# Side-chain changes in a minibinder against a Rap1a/Tai family immunity protein

A mostly helical protein surface that mixes apolar, acidic and basic groups poses a chemical problem: a binder must cover the apolar parts without stranding a charge or a hydrogen-bonding group. The target here is a Rap1a/Tai family immunity protein from Alphaproteobacteria, possibly a single domain of it, and the binder has 79 residues. All structures and outcomes come from prediction, and none was measured.

Target sequence: MKKLALMLALAGGPAAAQMITANELYDICAQTTDVEVAECYAYATGAHEAFSDAGRLGGLDKYCPPREASNAEIPRLFGQYLRQNQNTADWGASTVIYLALLDAYPCQ

Starting binder: MSELEEILKKIVEENAEEILKENEGKSEEELRKAFAKHVVKLIERVKEIIDDEDDLFDVRFEQADAFEANLLKRRREKQ

Folding the sequences together gives this model.
Amino acid sequence: MKKLALMLALAGGPAAAQMITANELYDICAQTTDVEVAECYAYATGAHEAFSDAGRLGGLDKYCPPREASNAEIPRLFGQYLRQNQNTADWGASTVIYLALLDAYPCQ
Amino acid sequence: MSELEEILKKIVEENAEEILKENEGKSEEELRKAFAKHVVKLIERVKEIIDDEDDLFDVRFEQADAFEANLLKRRREKQ
């Protein structure tokens, strides 16, 4: 916990998206308070925007969400991916979101 | 009609006009961001019928997605 707080000073994308594990984000997204619901959406949406920008610039493999994808779909796909890939539970949450989006939204 | 579908329709009917009035003039992207605080009411109703935490996790976001889609559809139809 304290080591996690130490890493909050430097993030290469959405600052919040780089500092927690997939399992920690899953717990945040599972809560039902206004604060945690907003944190979950903000984290997931921020990670998606950063990875979409990186893909457009040629820095990462792209994924292709449908035009009407909602904010709520991203945490749902993240949760499904993590449950199916428990070996990623201690990985950075943003990395697991990226893998979930790649898996769910292949490009043609 | 499933119990989840009934919950969704009830929450939309009870809240849509107020939410759309509160967010009049916002873009669809801004309106999507504003839905998060209203999703809690939906989650509380879904929790009354789903005990499994992993099922609840998925269903609540599916319901939130459907709630958002319904509100956006209602707004587009008013235009």

Each mutant is built on the running best, initially the starting binder, and compared with it. Residues belong to the binder unless attributed to the target.

## Mutant 1

R32->K changes a helix 2 residue that grazes target residues 68–71, and E62->L replaces a helix 3 glutamate lying against target R76. Computed binding goes down, and no reliable pose emerges. Leucine may be a poor substitute for an acid beside arginine, though the lysine could also contribute.

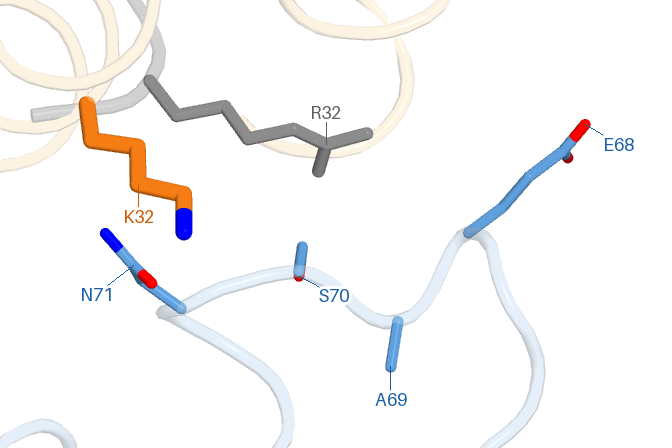
R32->K overlaid on the earlier pose near target E68, A69, S70 and N71, with the old side chain gray, the new one orange and target residues blue. The close-ups each come from a single predicted structure, whose polar contacts are dashed; only those that persist from model to model count as bonds in the text.

## Mutant 2

A36->M enlarges a helix 2 residue touching target Y41, while F57->A removes a helix 3 ring resting on target Y26, C29, A30 and G79. The calculation strongly disfavors the pair and cannot place the binder with confidence. Alanine probably leaves the apolar patch uncovered, and methionine may crowd the tyrosine.

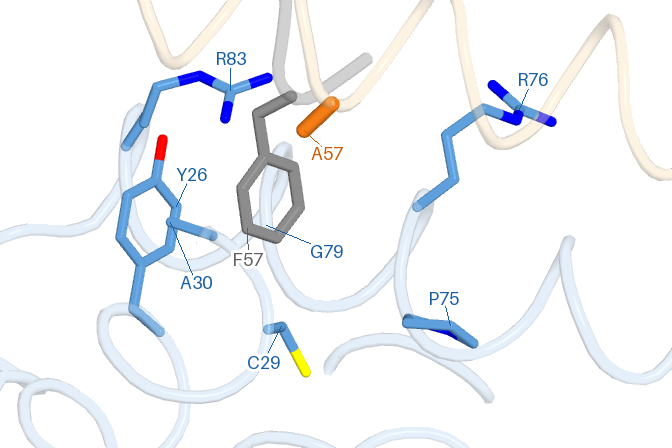
F57->A overlaid on the earlier pose, with target Y26, C29, A30 and G79.

## Mutant 3

Helix 3 receives D54->A, R60->M, A64->D and E68->T. D54 hydrogen-bonds to target Y26 and R60 to the target backbone at 29–31, while A64 and E68 make only glancing contact. The modelled interface deteriorates sharply, leaving no dependable pose. Neither alanine nor methionine can reproduce those side-chain bonds, a plausible cause.

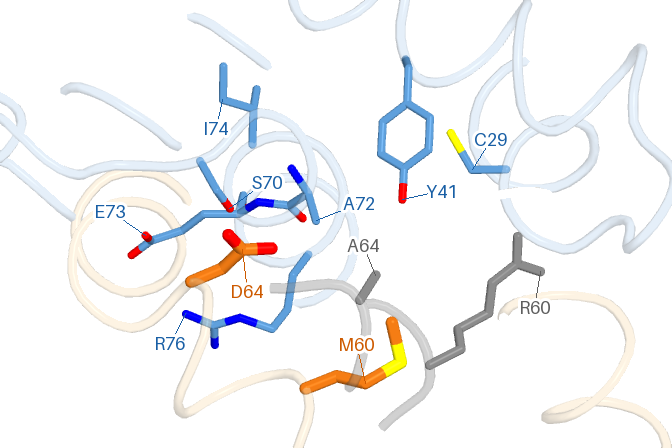
R60->M and A64->D overlaid on the earlier pose, with target C29, Y41 and A72.

## Mutant 4

I43->N puts an amide where helix 2 leans on target T32, and F57->L replaces the ring over the apolar patch. Computed binding falls steeply, with the pose unresolved. Leucine may lack the breadth of phenylalanine, but the lost isoleucine could matter too.

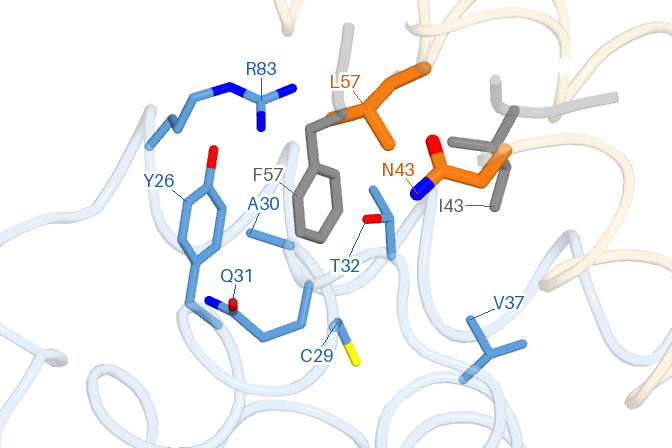
F57->L and I43->N overlaid on the earlier pose, with target Y26, C29, A30 and T32.

## Mutant 5

D58->N neutralizes the helix 3 salt-bridge partner of target R83, and E62->K reverses the charge beside target R76. This mutant is heavily disfavored by the calculation and has no trustworthy pose. The target's arginines presumably need acids opposite them and repel the lysine.

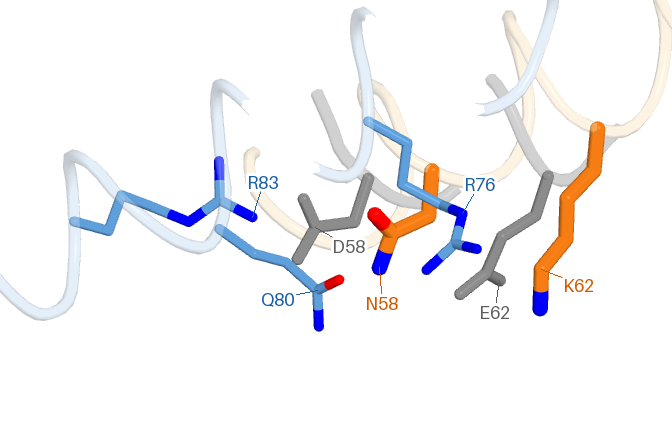
D58->N and E62->K, with target R76, Q80 and R83.

## Mutant 6

The changes are R60->K, F61->W, D65->S and K73->R. R60 bonds to the target backbone, and F61 sits among target C29, C40, Y41, A72, P75 and R76. D65 bonds to target S70 but lies near the like charge of target E73; K73 has no lasting contact. The modelled interface improves, and all four changes enter the running best.

W61 keeps much of the old packing, reaches target V37 and hydrogen-bonds to the backbone of target C29. K60 retains backbone bonds to target C29 and A30. S65 bonds to target S70 and E73, and the unchanged E68 gains bonds to target Y41 and A72. The indole NH and relief of acid–acid repulsion are likely benefits, although neither is tested alone.

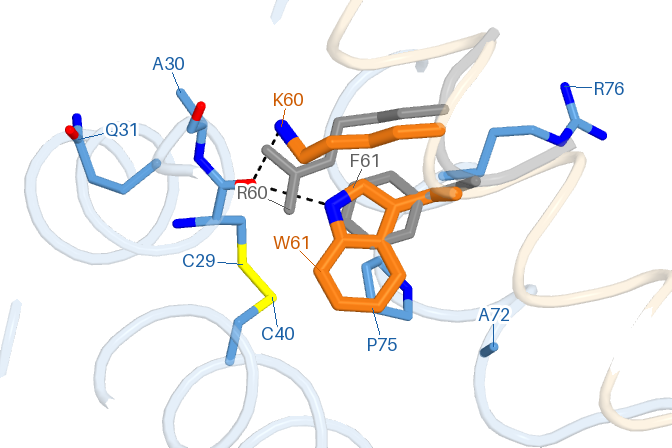
F61->W and R60->K, with target C29, A30, Q31, C40, A72, P75 and R76.

## Mutant 7

V40->H replaces a helix 2 valine touching target D34 and V37, and D58->E lengthens the acid paired with target R83. Computed binding goes up markedly, making this the running best. H40 touches target D34, while E58 forms salt bridges with both target R76 and R83 and a hydrogen bond to target Q80. The extra methylene seems to supply the necessary reach, though histidine may share the credit.

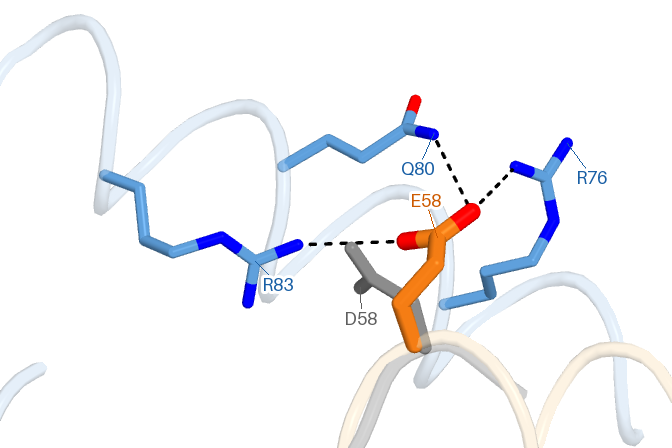
D58->E, with target R76, Q80 and R83.

## Mutant 8

A36->P changes the residue against target Y41, and E44->K reverses a helix 2 charge with no persistent target contact. The calculation disfavors the combination. P36 meets target A38 instead of Y41, K44 remains unengaged, and S65 loses its bonds to target S70. These shifts do not show which change is responsible.

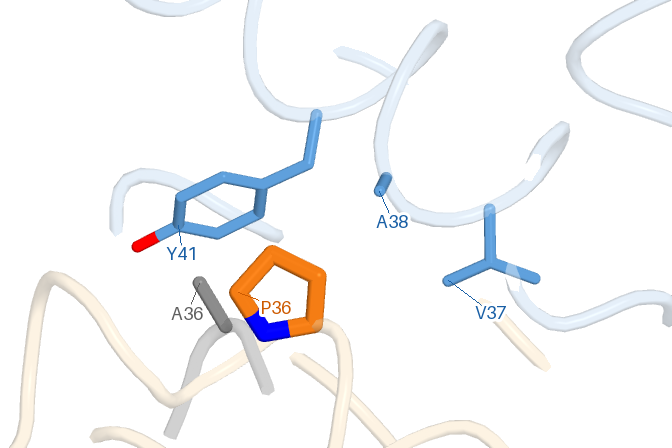
A36->P, with target V37, A38 and Y41.

## Mutant 9

F57->D, E58->L, S65->A and E68->T all affect helix 3. The old residues respectively cover the apolar patch, bridge the target arginines, bond to target S70 and E73, and bond to target Y41, N71 and A72. Computed binding drops sharply, and the placement is uncertain. A charge on the apolar patch and the loss of polar partners could each be costly.

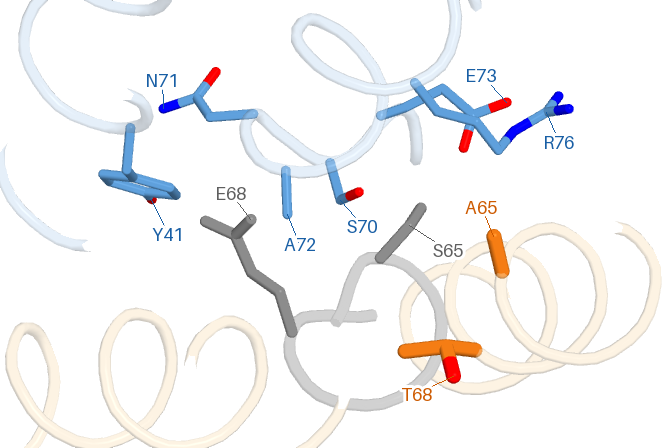
E68->T and S65->A overlaid on the earlier pose, with target Y41, S70, N71, A72 and E73.

## Mutant 10

E44->K, at a position without steady contact, accompanies E58->D, which shortens the acid serving target R76, Q80 and R83. The modelled interface deteriorates. D58 keeps only the salt bridge to target R83, suggesting that length matters as well as charge, although K44 may also carry a cost.

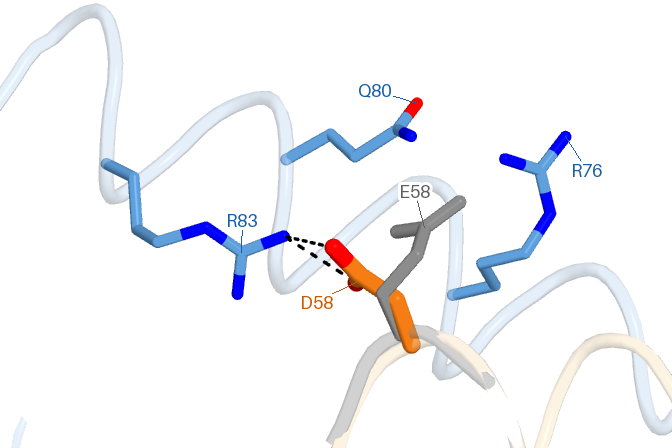
E58->D, with target R76, Q80 and R83.

## Mutant 11

E44->S and E53->R alter residues that do not stably touch the target; E58->Q and E62->N turn the acids facing target R76 into amides. The calculation disfavors this set by a wide margin and finds no convincing pose. Amides can hydrogen-bond but cannot balance arginine's charge, which probably contributes.

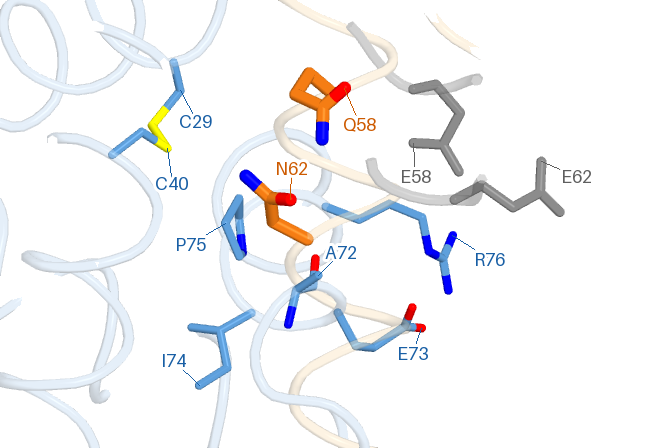
E58->Q and E62->N overlaid on the earlier pose, with target E73, P75 and R76.

## Mutant 12

This mutant combines H40->N, E53->V, K60->Y and A69->T. H40 touches target D34, K60 bonds to the target backbone at 29–31, E53 lacks a regular partner, and A69 skims target S70. Computed binding goes far down, without a credible pose. A rigid tyrosine may fit poorly where a flexible amine reaches backbone carbonyls, but its effect is not isolated.

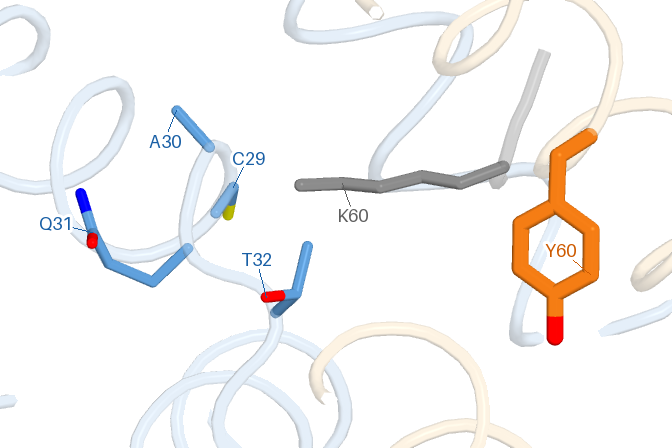
K60->Y overlaid on the earlier pose, with target C29, A30, Q31 and T32.

## Mutant 13

A36->M and K60->R change the contacts with target Y41 and the target backbone, respectively. E44->I alters an unengaged position, and E68->I replaces the acid bonded to target Y41, N71 and A72. The modelled interface deteriorates severely, and no pose is well supported. Because R60 makes backbone bonds in the starting binder, the loss of E68's carboxylate or the bulk of M36 seems a likelier cause.

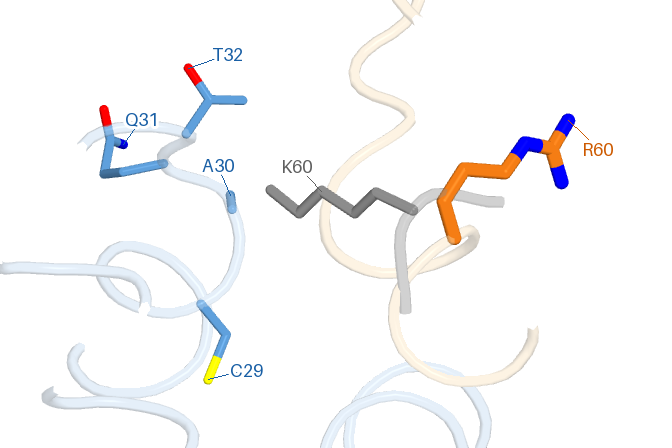
K60->R overlaid on the earlier pose, with target C29, A30, Q31 and T32.

## Mutant 14

H38->F changes a helix 2 residue with no sustained contact, and H40->V restores valine beside target D34. Computed binding goes down. V40 touches target T33 and D34 and F38 stays unengaged, but A36, I43 and K47 lose packing against target Y41, V37 and T32, respectively. Helix 2 may sit less snugly.

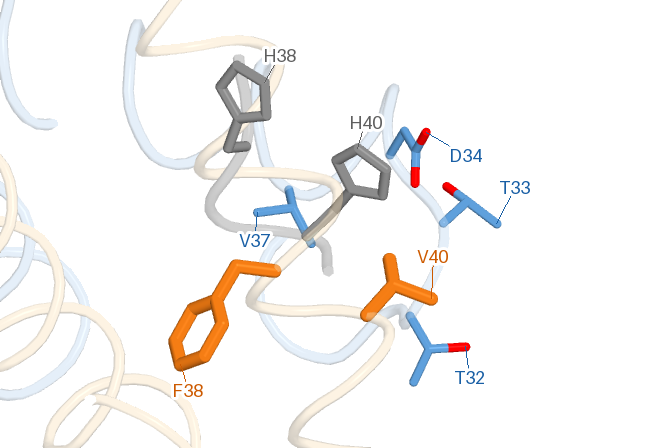
H40->V and H38->F, with target T32, T33, D34 and V37.

## Mutant 15

N15->T alters a helix 1 residue with no steady contact, and A36->P again changes the neighbor of target Y41. The calculation strongly favors this mutant, which becomes the running best. P36 now rests on both target A38 and Y41, and H40 gains hydrogen bonds to the backbone of target T32 and D34. Some contacts are lost, including that of W61 with target Y41.

Proline may reseat helix 2, but it also appears in the disfavored mutant 8. Its effect therefore seems to depend on, or be outweighed by, positions 15 and 44, neither of which holds a target contact.

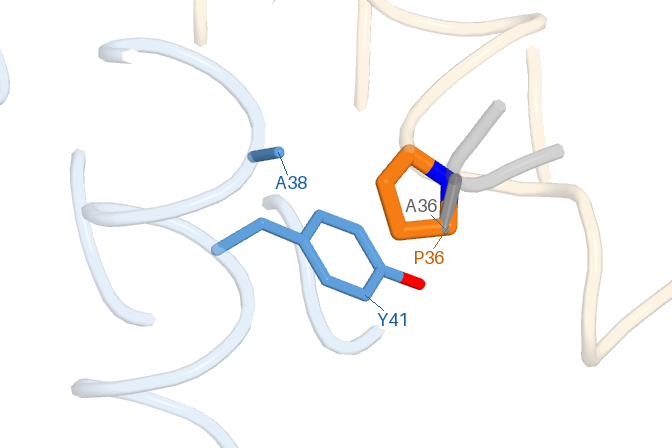
A36->P, with target A38 and Y41.

## Mutant 16

H40->D replaces the imidazole bonded to the target backbone, and E58->M removes the carboxylate between the target arginines. Computed binding declines steeply, and the pose is unreliable. Aspartate is probably repelled by target D34, while methionine cannot form salt bridges.

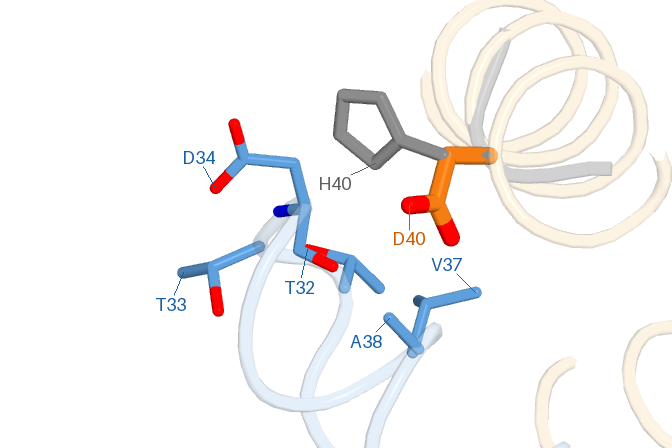
H40->D overlaid on the earlier pose, with target T32, T33, D34, V37 and A38.

## Mutant 17

H40->V and E58->D restore the starting residues at the contacts with target 32–34 and with the arginines. The calculation disfavors the reversal. V40 touches target D34, V37 and A38 without the backbone bonds, and D58 reaches only target R83. Both losses of polar contact plausibly contribute.

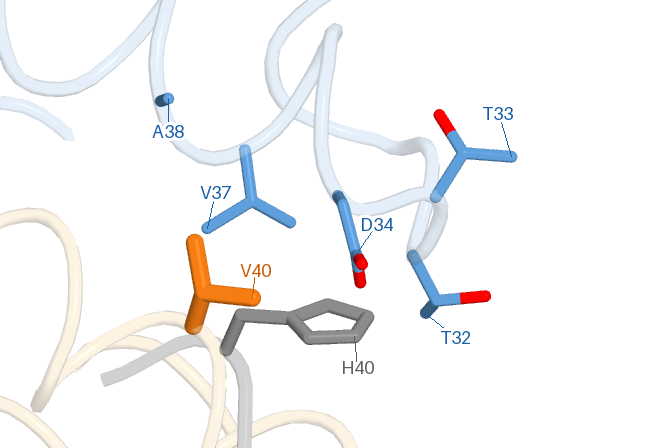
H40->V, with target T32, T33, D34, V37 and A38.

## Final design and what the predictions favor

Mutant 15 is the overall best, with a confidently modelled interface and much better computed binding than the start. It carries N15->T, A36->P, V40->H, D58->E, R60->K, F61->W, D65->S and K73->R.

Final binder: MSELEEILKKIVEETAEEILKENEGKSEEELRKAFPKHVHKLIERVKEIIDDEDDLFEVKWEQASAFEANLLRRRREKQ

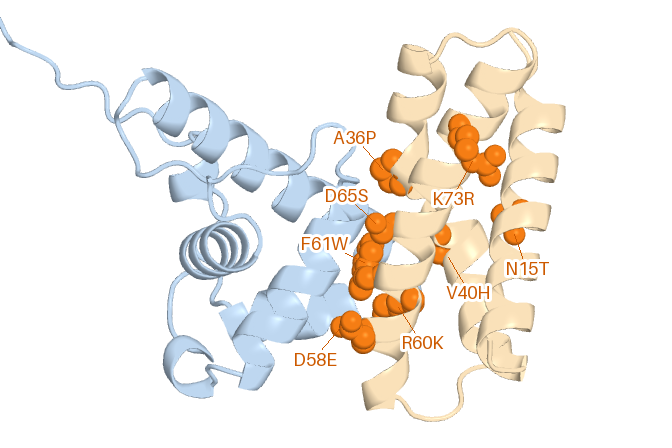
The final complex, with the target pale blue, the binder pale orange and side chains that differ from the start as orange spheres.

On helix 3, the predictions favor two aromatic anchors: F57 over target Y26, C29, A30 and G79, and W61 against target C40, A72, P75 and R76. Around them, they favor a long acid at 58 for target R76, Q80 and R83, another acid at 62, and a flexible base at 60 for the target backbone. A small neutral hydroxyl at 65 suits target E73, while E68 bonds to target Y41, S70, N71 and A72.

On helix 2, they favor a compact residue at 36 against target Y41 (proline in the final context), histidine at 40 for the backbone near target D34, and I43 and K47 against target T32.

Changes to avoid, all judged in combination with others, include shrinking or charging F57, shortening E58, and removing the acids at 58, 62 or 68. The predictions also disfavor methionine at 36 and an acid facing target D34.